# Reading a minibinder interface on an SMI1/KNR4 protein

The target is an SMI1/KNR4 family protein from Rheinheimera, possibly a single domain of it.

Target sequence: MNKNEFDEKVLRRMNAWATSNDLVNDAGTRLIGHRPEIAPKAFLNVIYSALSETDIREFESRVQLSIPKQYRAFLGIANGLICYSGSLKVLGYIPKDRKHESHVHNYPSDAYIPNCSARLKGLRDKDFIVGFYKEDGSYALVNGEGLVERVSVKGDGKIIYQWENFDSWLSEEILRLDELFRSKMLTS

Its binding site combines nonpolar side chains (L91, I113, P114, L120, F132) with a more polar stretch from S102 to S109 and the lysines K41 and K89. The binder is a 65-residue helical protein that presents mainly its second helix to this surface.

Starting binder: MTDEEYEEILEELKDEAKSSPNFKGSPEWFKLLMEIEDAIEEGVNDPKKIAKLKKKFKKLLKENQ

Here is the predicted structure of the unmutated complex.
């Protein structure tokens, strides 16, 4: 997914929920859809600033896996997402020199953890976890063929759903969640 | 408790969960880690949420002895 496709298929949908209290914070994170009725720091959508090529290469050297090509390209646009009140998290990378950042609005959920330092049991050698679903604890991975699989939290290899690639997964899931949230939130 | 104390307790729980070798790498452990991060992101100062997360953590520790 290039920047123009991201802007059309992801950012435009997220920005439809914008409020006057939205901001870009000091870490460069976009905080969209402020929900003060829930909590002072609650936002519907969070877009982390892009990783530099240097930081992506650090991630590649540390994770000791081939990072899926479309996910790698995504990291150069956004270093992860929190989508629709955390209904979906797209993982990113926390560079080594920044591990001491405390607030999740500064850095994403760390893909290094489930892929490397605490690699999830039941993953095949080329599986790369890219997402997490709040509803049921299922996770999304890119397999060795480049397909995205949504897998049950049980870790028994049961595939809940499948997509052709990372870009299809991201765009289709953002659309699905946007429509779901519009149907649930009939008022402003 | 203050919002700062609430967040600090959640960050400590997150760090404790990340460093626990007994159940590292299970999908249930990953789910717990993501739930703790979600609570920090939401920022809803709710001591019952902390108690619920601590109970889940203790259950995972027991199941992985």

Every structure and binding verdict here comes from computation, not experiment. Each trial mutates the incumbent, the best design so far, and mutations always refer to the binder.

## Trial 1

Problem: Binder E11 rests on target S102, F30 on target L91, P114, L120 and F132, and V44 on target A39. Does E11K/F30H/V44A hold the target more tightly?

Solution: Seemingly not; its predicted grip loosens. K11 and A44 lose contact. H30 hydrogen-bonds to the backbone of target A118 but leaves L91. A polar ring may suit this greasy patch poorly, though the other mutations could share the blame.

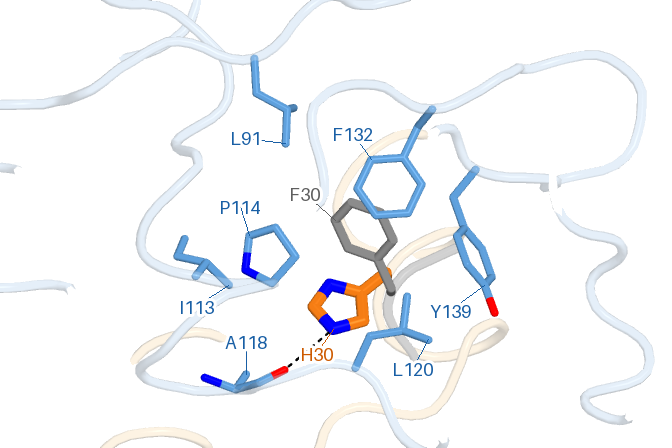
F30H near target L91, P114, A118, L120 and F132, with the old side chain gray, the new one orange and target residues blue. Only one of the repeated predictions is pictured each time, with dashes for its possible hydrogen bonds; only those that persist from model to model count as bonds in the text.

## Trial 2

Problem: Binder E11 meets target S102, P27 lies against target Y139 and V153, and E28 grazes target V153 and K154. Is E11Q/P27V/E28D a gain, a loss or neutral?

Solution: Neutral, by prediction. Q11 only brushes the target and D28 loses touch. V27 gives up target Y139 but keeps V153, so another small nonpolar residue apparently serves here.

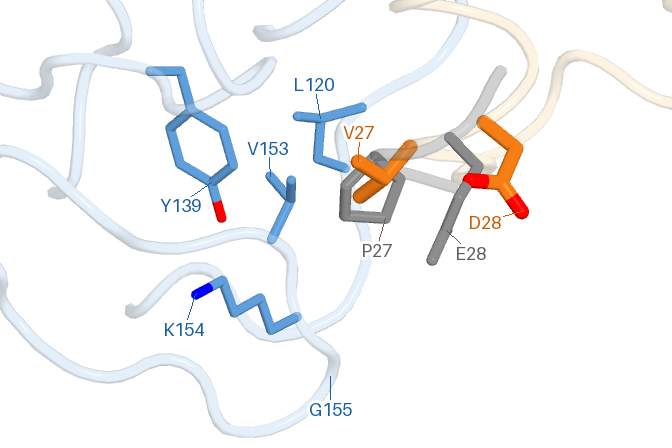
P27V/E28D beside target Y139, V153 and K154.

## Trial 3

Problem: Binder K24 touches target A118, and K31 target F132, G137 and V153. M34 contacts target K89, S109 and F132, while E37 meets target V104 and hydrogen-bonds to S109. With K24W/K31L/M34A/E37T, which way would binding move?

Solution: Sharply downward, the model predicts. No reliable bound arrangement emerges, so there are no new contacts to read. Shortening residues 34 and 37 may strip support from the middle of the interface.

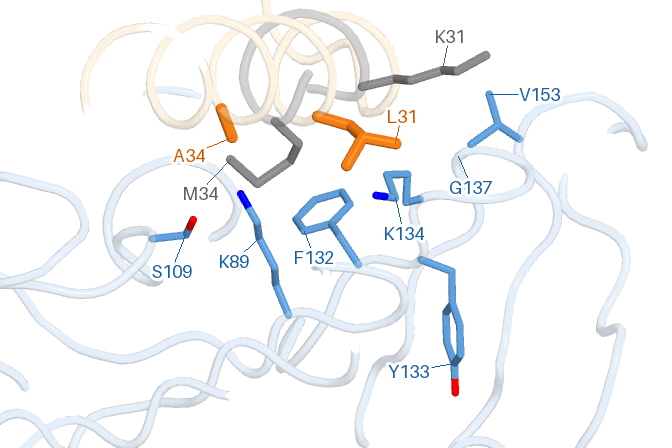
K31L/M34A with target K89, S109, F132 and G137.

## Trial 4

Problem: Binder K24 leans on target A118, G25 makes a backbone hydrogen bond with target K121, and M34 lies on target S109 and F132. Would you agree that K24S/G25F/M34E binds better?

Solution: Disagree; it is predicted to bind far worse, and its placement is uncertain. Glycine permits backbone shapes that phenylalanine resists, and glutamate would put a charge against target F132. Either could be responsible.

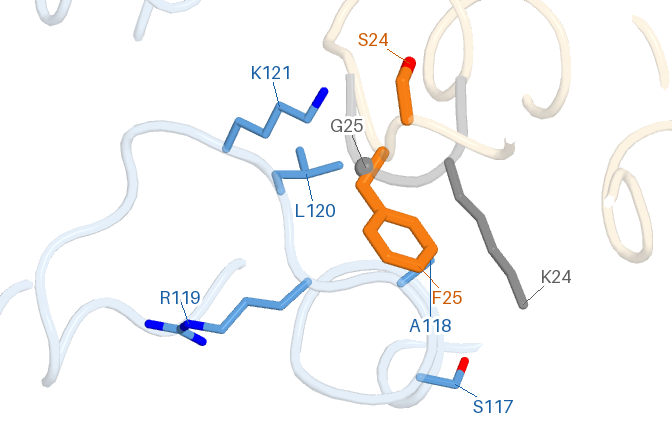
K24S/G25F, laid onto the earlier design's pose, beside target A118, L120 and K121.

## Trial 5

Problem: Binder S26 skims target L120, W29 covers target I113, A118 and L120, and E37 hydrogen-bonds to target S109. Is S26I/W29L/E37H likely to strengthen binding?

Solution: No, predicted binding falls steeply, with no trustworthy docking. Histidine may be unable to replace the carboxylate's bond to target S109, but the three mutations cannot be separated.

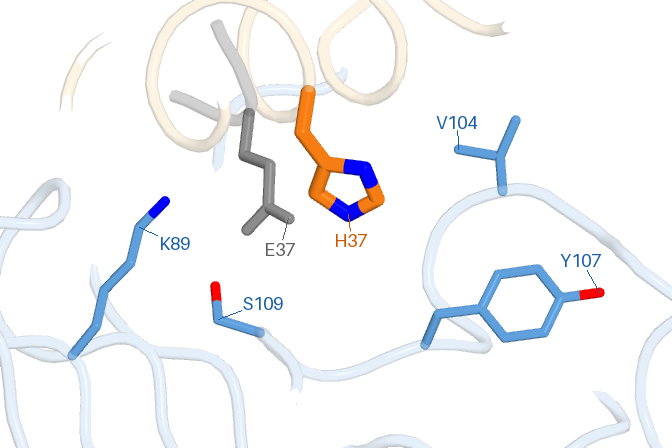
E37H among target K89, V104 and S109.

## Trial 6

Problem: Binder E11 touches target S102, F30 sits in the patch around target L91 and F132, and L33 brushes target I113. Does E11M/F30Y/L33Q grip more tightly?

Solution: Seemingly not; the modelled hold weakens. M11 makes only glancing contact and Q33 nothing lasting. Y30 loses target L91, and binder M34 loses its backbone bond to target K89. As with histidine, a more polar ring at position 30 may be unwelcome.

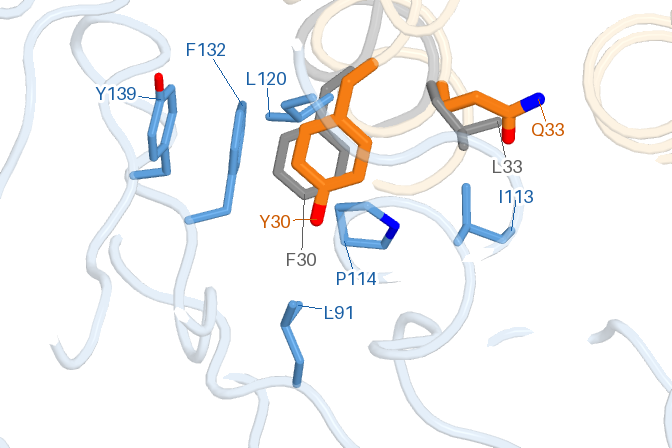
F30Y/L33Q near target L91, I113, L120 and F132.

## Trial 7

Problem: Binder I9 makes no lasting target contact, E11 rests on target S102, and K18 on target I113. Should I9L/E11Y/K18L be labelled gain, loss or neutral?

Solution: A predicted gain, and it becomes the incumbent. L9 stays off the interface. Y11 lies against target H103 and hydrogen-bonds to the backbone of V104, while L18 gives target I113 an uncharged, nonpolar partner. Either change could plausibly help.

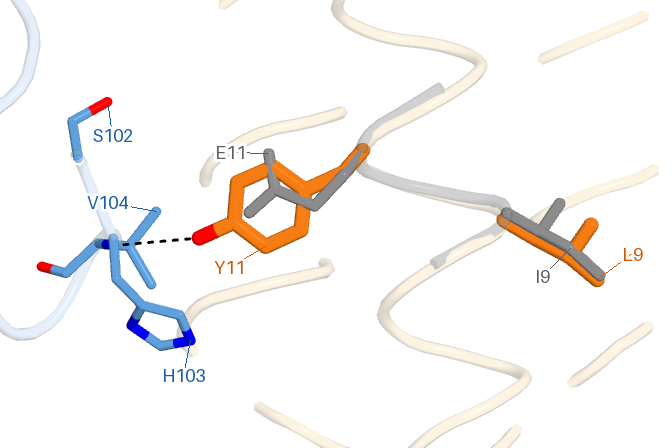
I9L/E11Y with target S102, H103 and V104.

## Trial 8

Problem: Binder L13 and K52 do not engage the target, while E41 lies against target I82 and V104. If the incumbent acquires L13I/E41Q/K52E, where does binding go?

Solution: Probably nowhere; the prediction stays flat, and the incumbent stands. I13 and E52 remain out of contact. Q41 keeps target I82 and trades V104 for a hydrogen bond to H105, perhaps an even exchange.

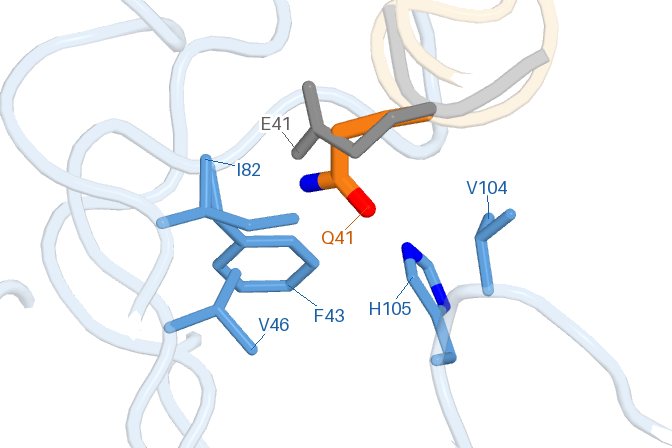
E41Q beside target I82, V104 and H105.

## Trial 9

Problem: Binder E7 hydrogen-bonds to target H103, K31 lies on target F132 and G137, and E41 on target I82 and V104. Someone claims E7A/K31F/E41D is the better binder. Do you agree?

Solution: Disagree; it is computed to be about equal. A7 loses its contact, F31 adds target D136, and D41 forms a salt bridge with target K89. Gains and losses may cancel.

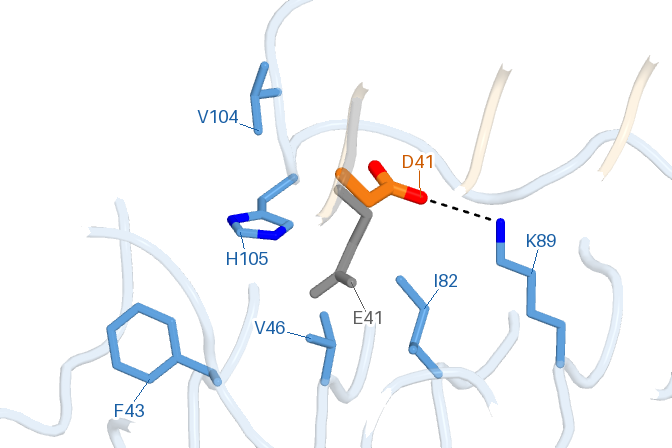
E41D near target I82, K89 and V104.

## Trial 10

Problem: Binder A17 and F23 have no settled target contacts, and E41 rests on target I82 and V104. Is A17L/F23I/E41Q likely to strengthen binding?

Solution: Yes, by prediction, and this is the new incumbent. Q41 hydrogen-bonds to target Y48 and H105. Binder F30 reaches target I129 and D38 pairs with target K89, although Y11 loses its earlier contacts.

E41Q also appeared in the neutral trial 8, so it cannot simply take the credit. L17 and I23 do not engage the target, but might adjust the binder's internal packing.

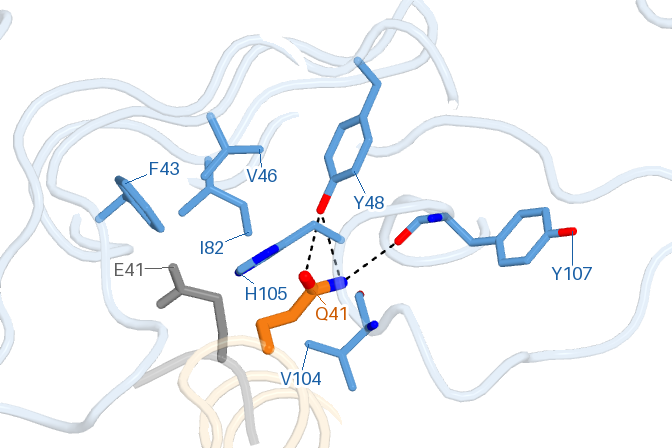
E41Q with target Y48, I82, V104 and H105.

## Trial 11

Problem: Binder K31 lies on target F132 and G137, D38 forms a salt bridge with target K89, and E42 makes backbone bonds with target K41 and A42. Does K31Y/D38E/E42Q hold on more tightly?

Solution: Seemingly not; its predicted grip stays similar. Y31 bonds to the backbone of target K134, and E38 moves its salt bridge to that lysine. Q42 keeps the bond to target K41, as expected of a contact made through the backbone.

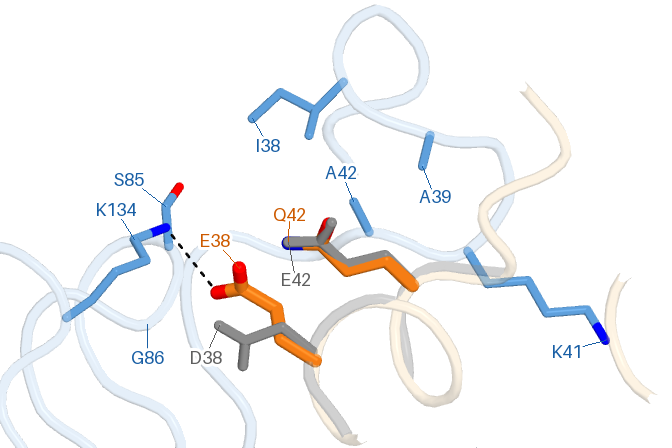
D38E/E42Q near target K41, A42 and K134.

## Trial 12

Problem: Binder K31 touches target F132 and G137, and D38 pairs with target K89. Q41 bonds to target Y48 and H105, and E42 to the backbone of target K41 and A42. Is K31Q/D38R/Q41F/E42S a gain, a loss or neutral?

Solution: A predicted loss. Q31 keeps the same neighbors, but R38 brings positive charge close to target K134. F41 packs against target V46, I82, V104 and H105 without the former hydrogen bonds, and S42 hardly makes contact. Repulsion and lost bonds may outweigh the added packing.

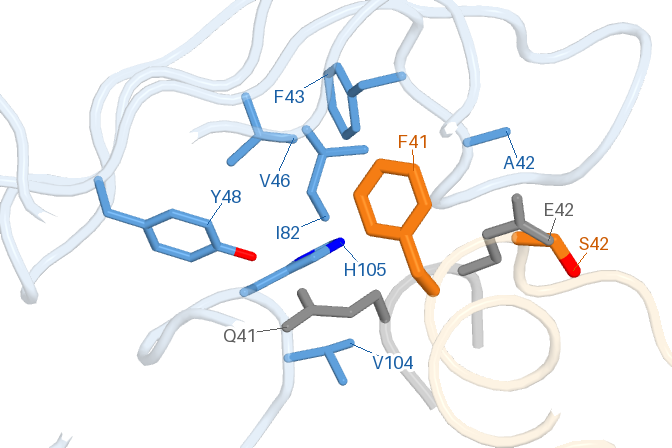
Q41F/E42S among target A42, V46, I82, V104 and H105.

## Trial 13

Problem: Binder Y11 now rests on target H100, W29 lies on target I113 and A118, and D38 pairs with target K89. Which way would Y11E/W29Q/D38S move binding?

Solution: Most likely neither way; the computed result is level. E11 and Q29 only skim the target, while S38 keeps target K89 through a hydrogen bond. Binder K24 gains a bond to the backbone of target S117. Neither large aromatic residue appears indispensable.

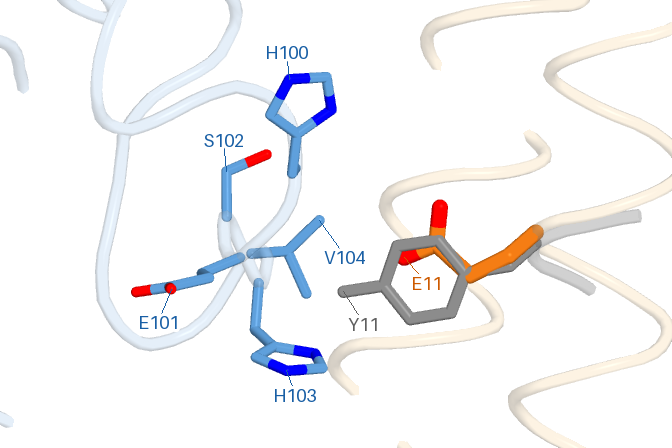
Y11E beside target H100, S102 and H103.

## Trial 14

Problem: Binder K31 touches target F132 and G137. M34 lies on target S109 and F132 and has a backbone bond to K89, while V44 grazes target A39. Would you agree that K31R/M34F/V44I binds better?

Solution: Disagree; the prediction is far worse. R31 shifts from target F132 toward E135 and D136, and I44 settles on target A39. F34 keeps its neighbors but loses the bond to target K89. A rigid ring may fit badly where flexible methionine sat, though the contacts hardly explain so large a drop.

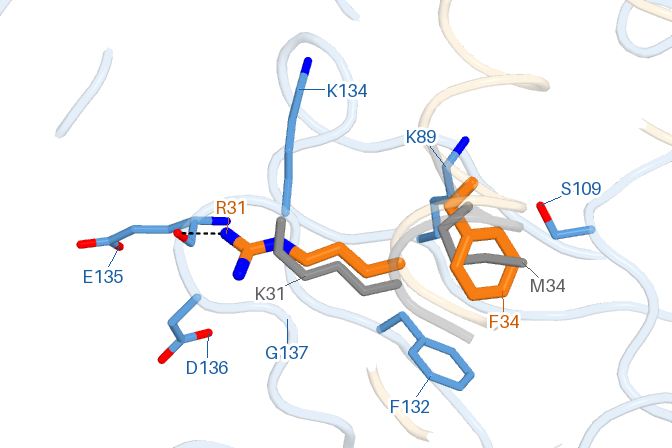
K31R/M34F with target K89, S109, F132 and E135.

## Trial 15

Problem: Binder W29 lies on target I113 and A118, E37 bonds to target S109, D38 pairs with target K89, and K49 bonds to the backbone of target I38. Is W29Q/E37D/D38S/K49A likely to strengthen binding?

Solution: Yes, the model expects so, and it takes over as incumbent. D37 and S38 hydrogen-bond to target S109 and K89 respectively, Q29 just brushes target A118, and A49 loses contact. Binder E7 gains bonds to target S102 and H103.

W29Q/D38S also featured in the neutral trial 13, so the difference may lie in E37D, K49A or keeping Y11. Shorter polar side chains might seat the helix more comfortably.

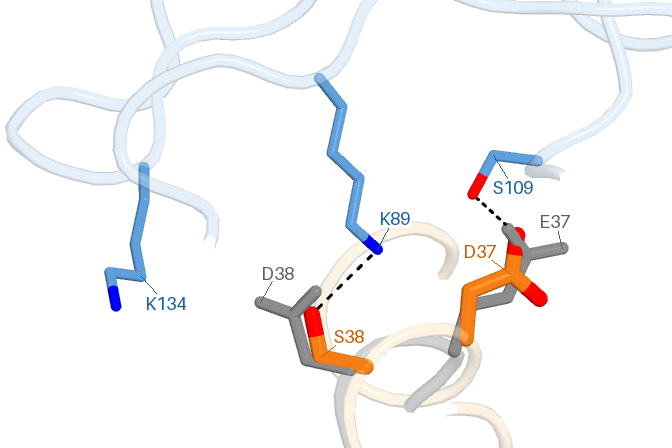
E37D/D38S beside target K89, S109 and K134.

## Trial 16

Problem: Binder D3 grazes target K41, L18 rests on target I113, and E42 touches target A42 and bonds to the backbone of target K41. Does D3T/L18Y/E42I hold the target more tightly?

Solution: Seemingly not; predicted binding weakens. T3 loses contact, and I42 lies on target A39 and A42 without the backbone bond. Y18 keeps target I113 and bonds to S117, but binder K24 loses its own bond to that serine and L33 leaves I113. The larger ring may displace its neighbors.

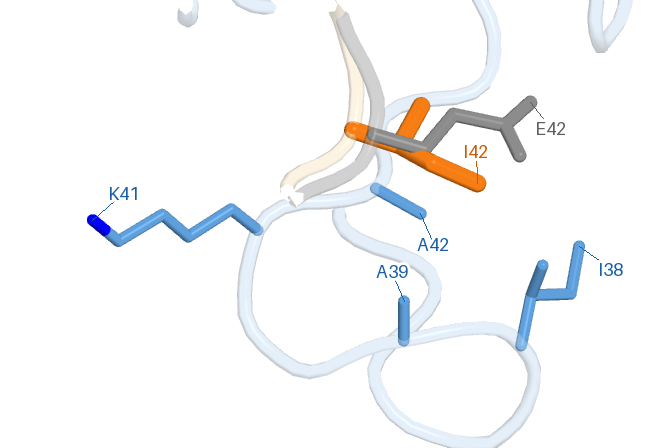
E42I near target A39, K41 and A42.

## What the target wants

The best design is that of trial 15, predicted to bind far better than the start, with a confidently modelled interface. It carries I9L/E11Y/A17L/K18L/F23I/W29Q/E37D/D38S/E41Q/K49A.

Final binder: MTDEEYEELLYELKDELLSSPNIKGSPEQFKLLMEIDSAIQEGVNDPKAIAKLKKKFKKLLKENQ

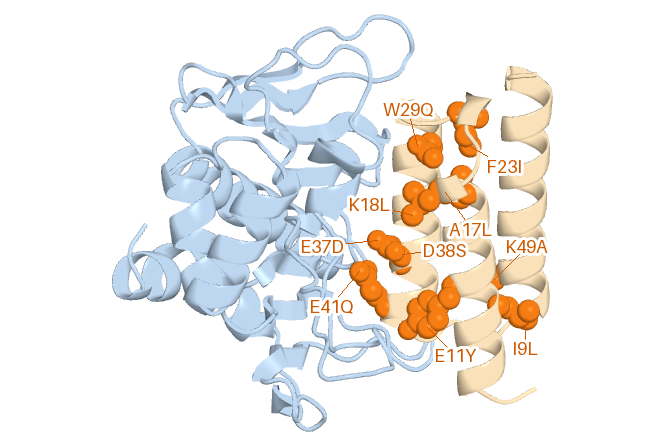
The final complex, with the target pale blue, the binder pale orange and side chains that differ from the start as orange spheres.

Because mutations always came in groups, the preferences at single positions are inferences. The predictions favor a nonpolar center: binder F30 against target P114, L120, I129, F132 and Y139, flexible M34 against target S109 and F132, and L18 and L33 against target I113. Binder G25 supplies a backbone bond to target K121.

Around that center, they favor hydrogen-bonding side chains: binder D37, S38 and Q41 toward target S109 and K89, and E7 and Y11 toward the target loop at S102 to V104. Glutamate or glutamine at binder position 42 preserves the backbone bond to target K41. Position 31 accepts lysine or an aromatic ring, and position 29 does not need tryptophan.

The predictions argue against polar rings at binder position 30, bulk at 25, threonine or histidine at 37, and positive charge at 38 beside the target's lysines. They also argue for leaving M34 alone, since every variant that replaces it is modelled to bind far worse.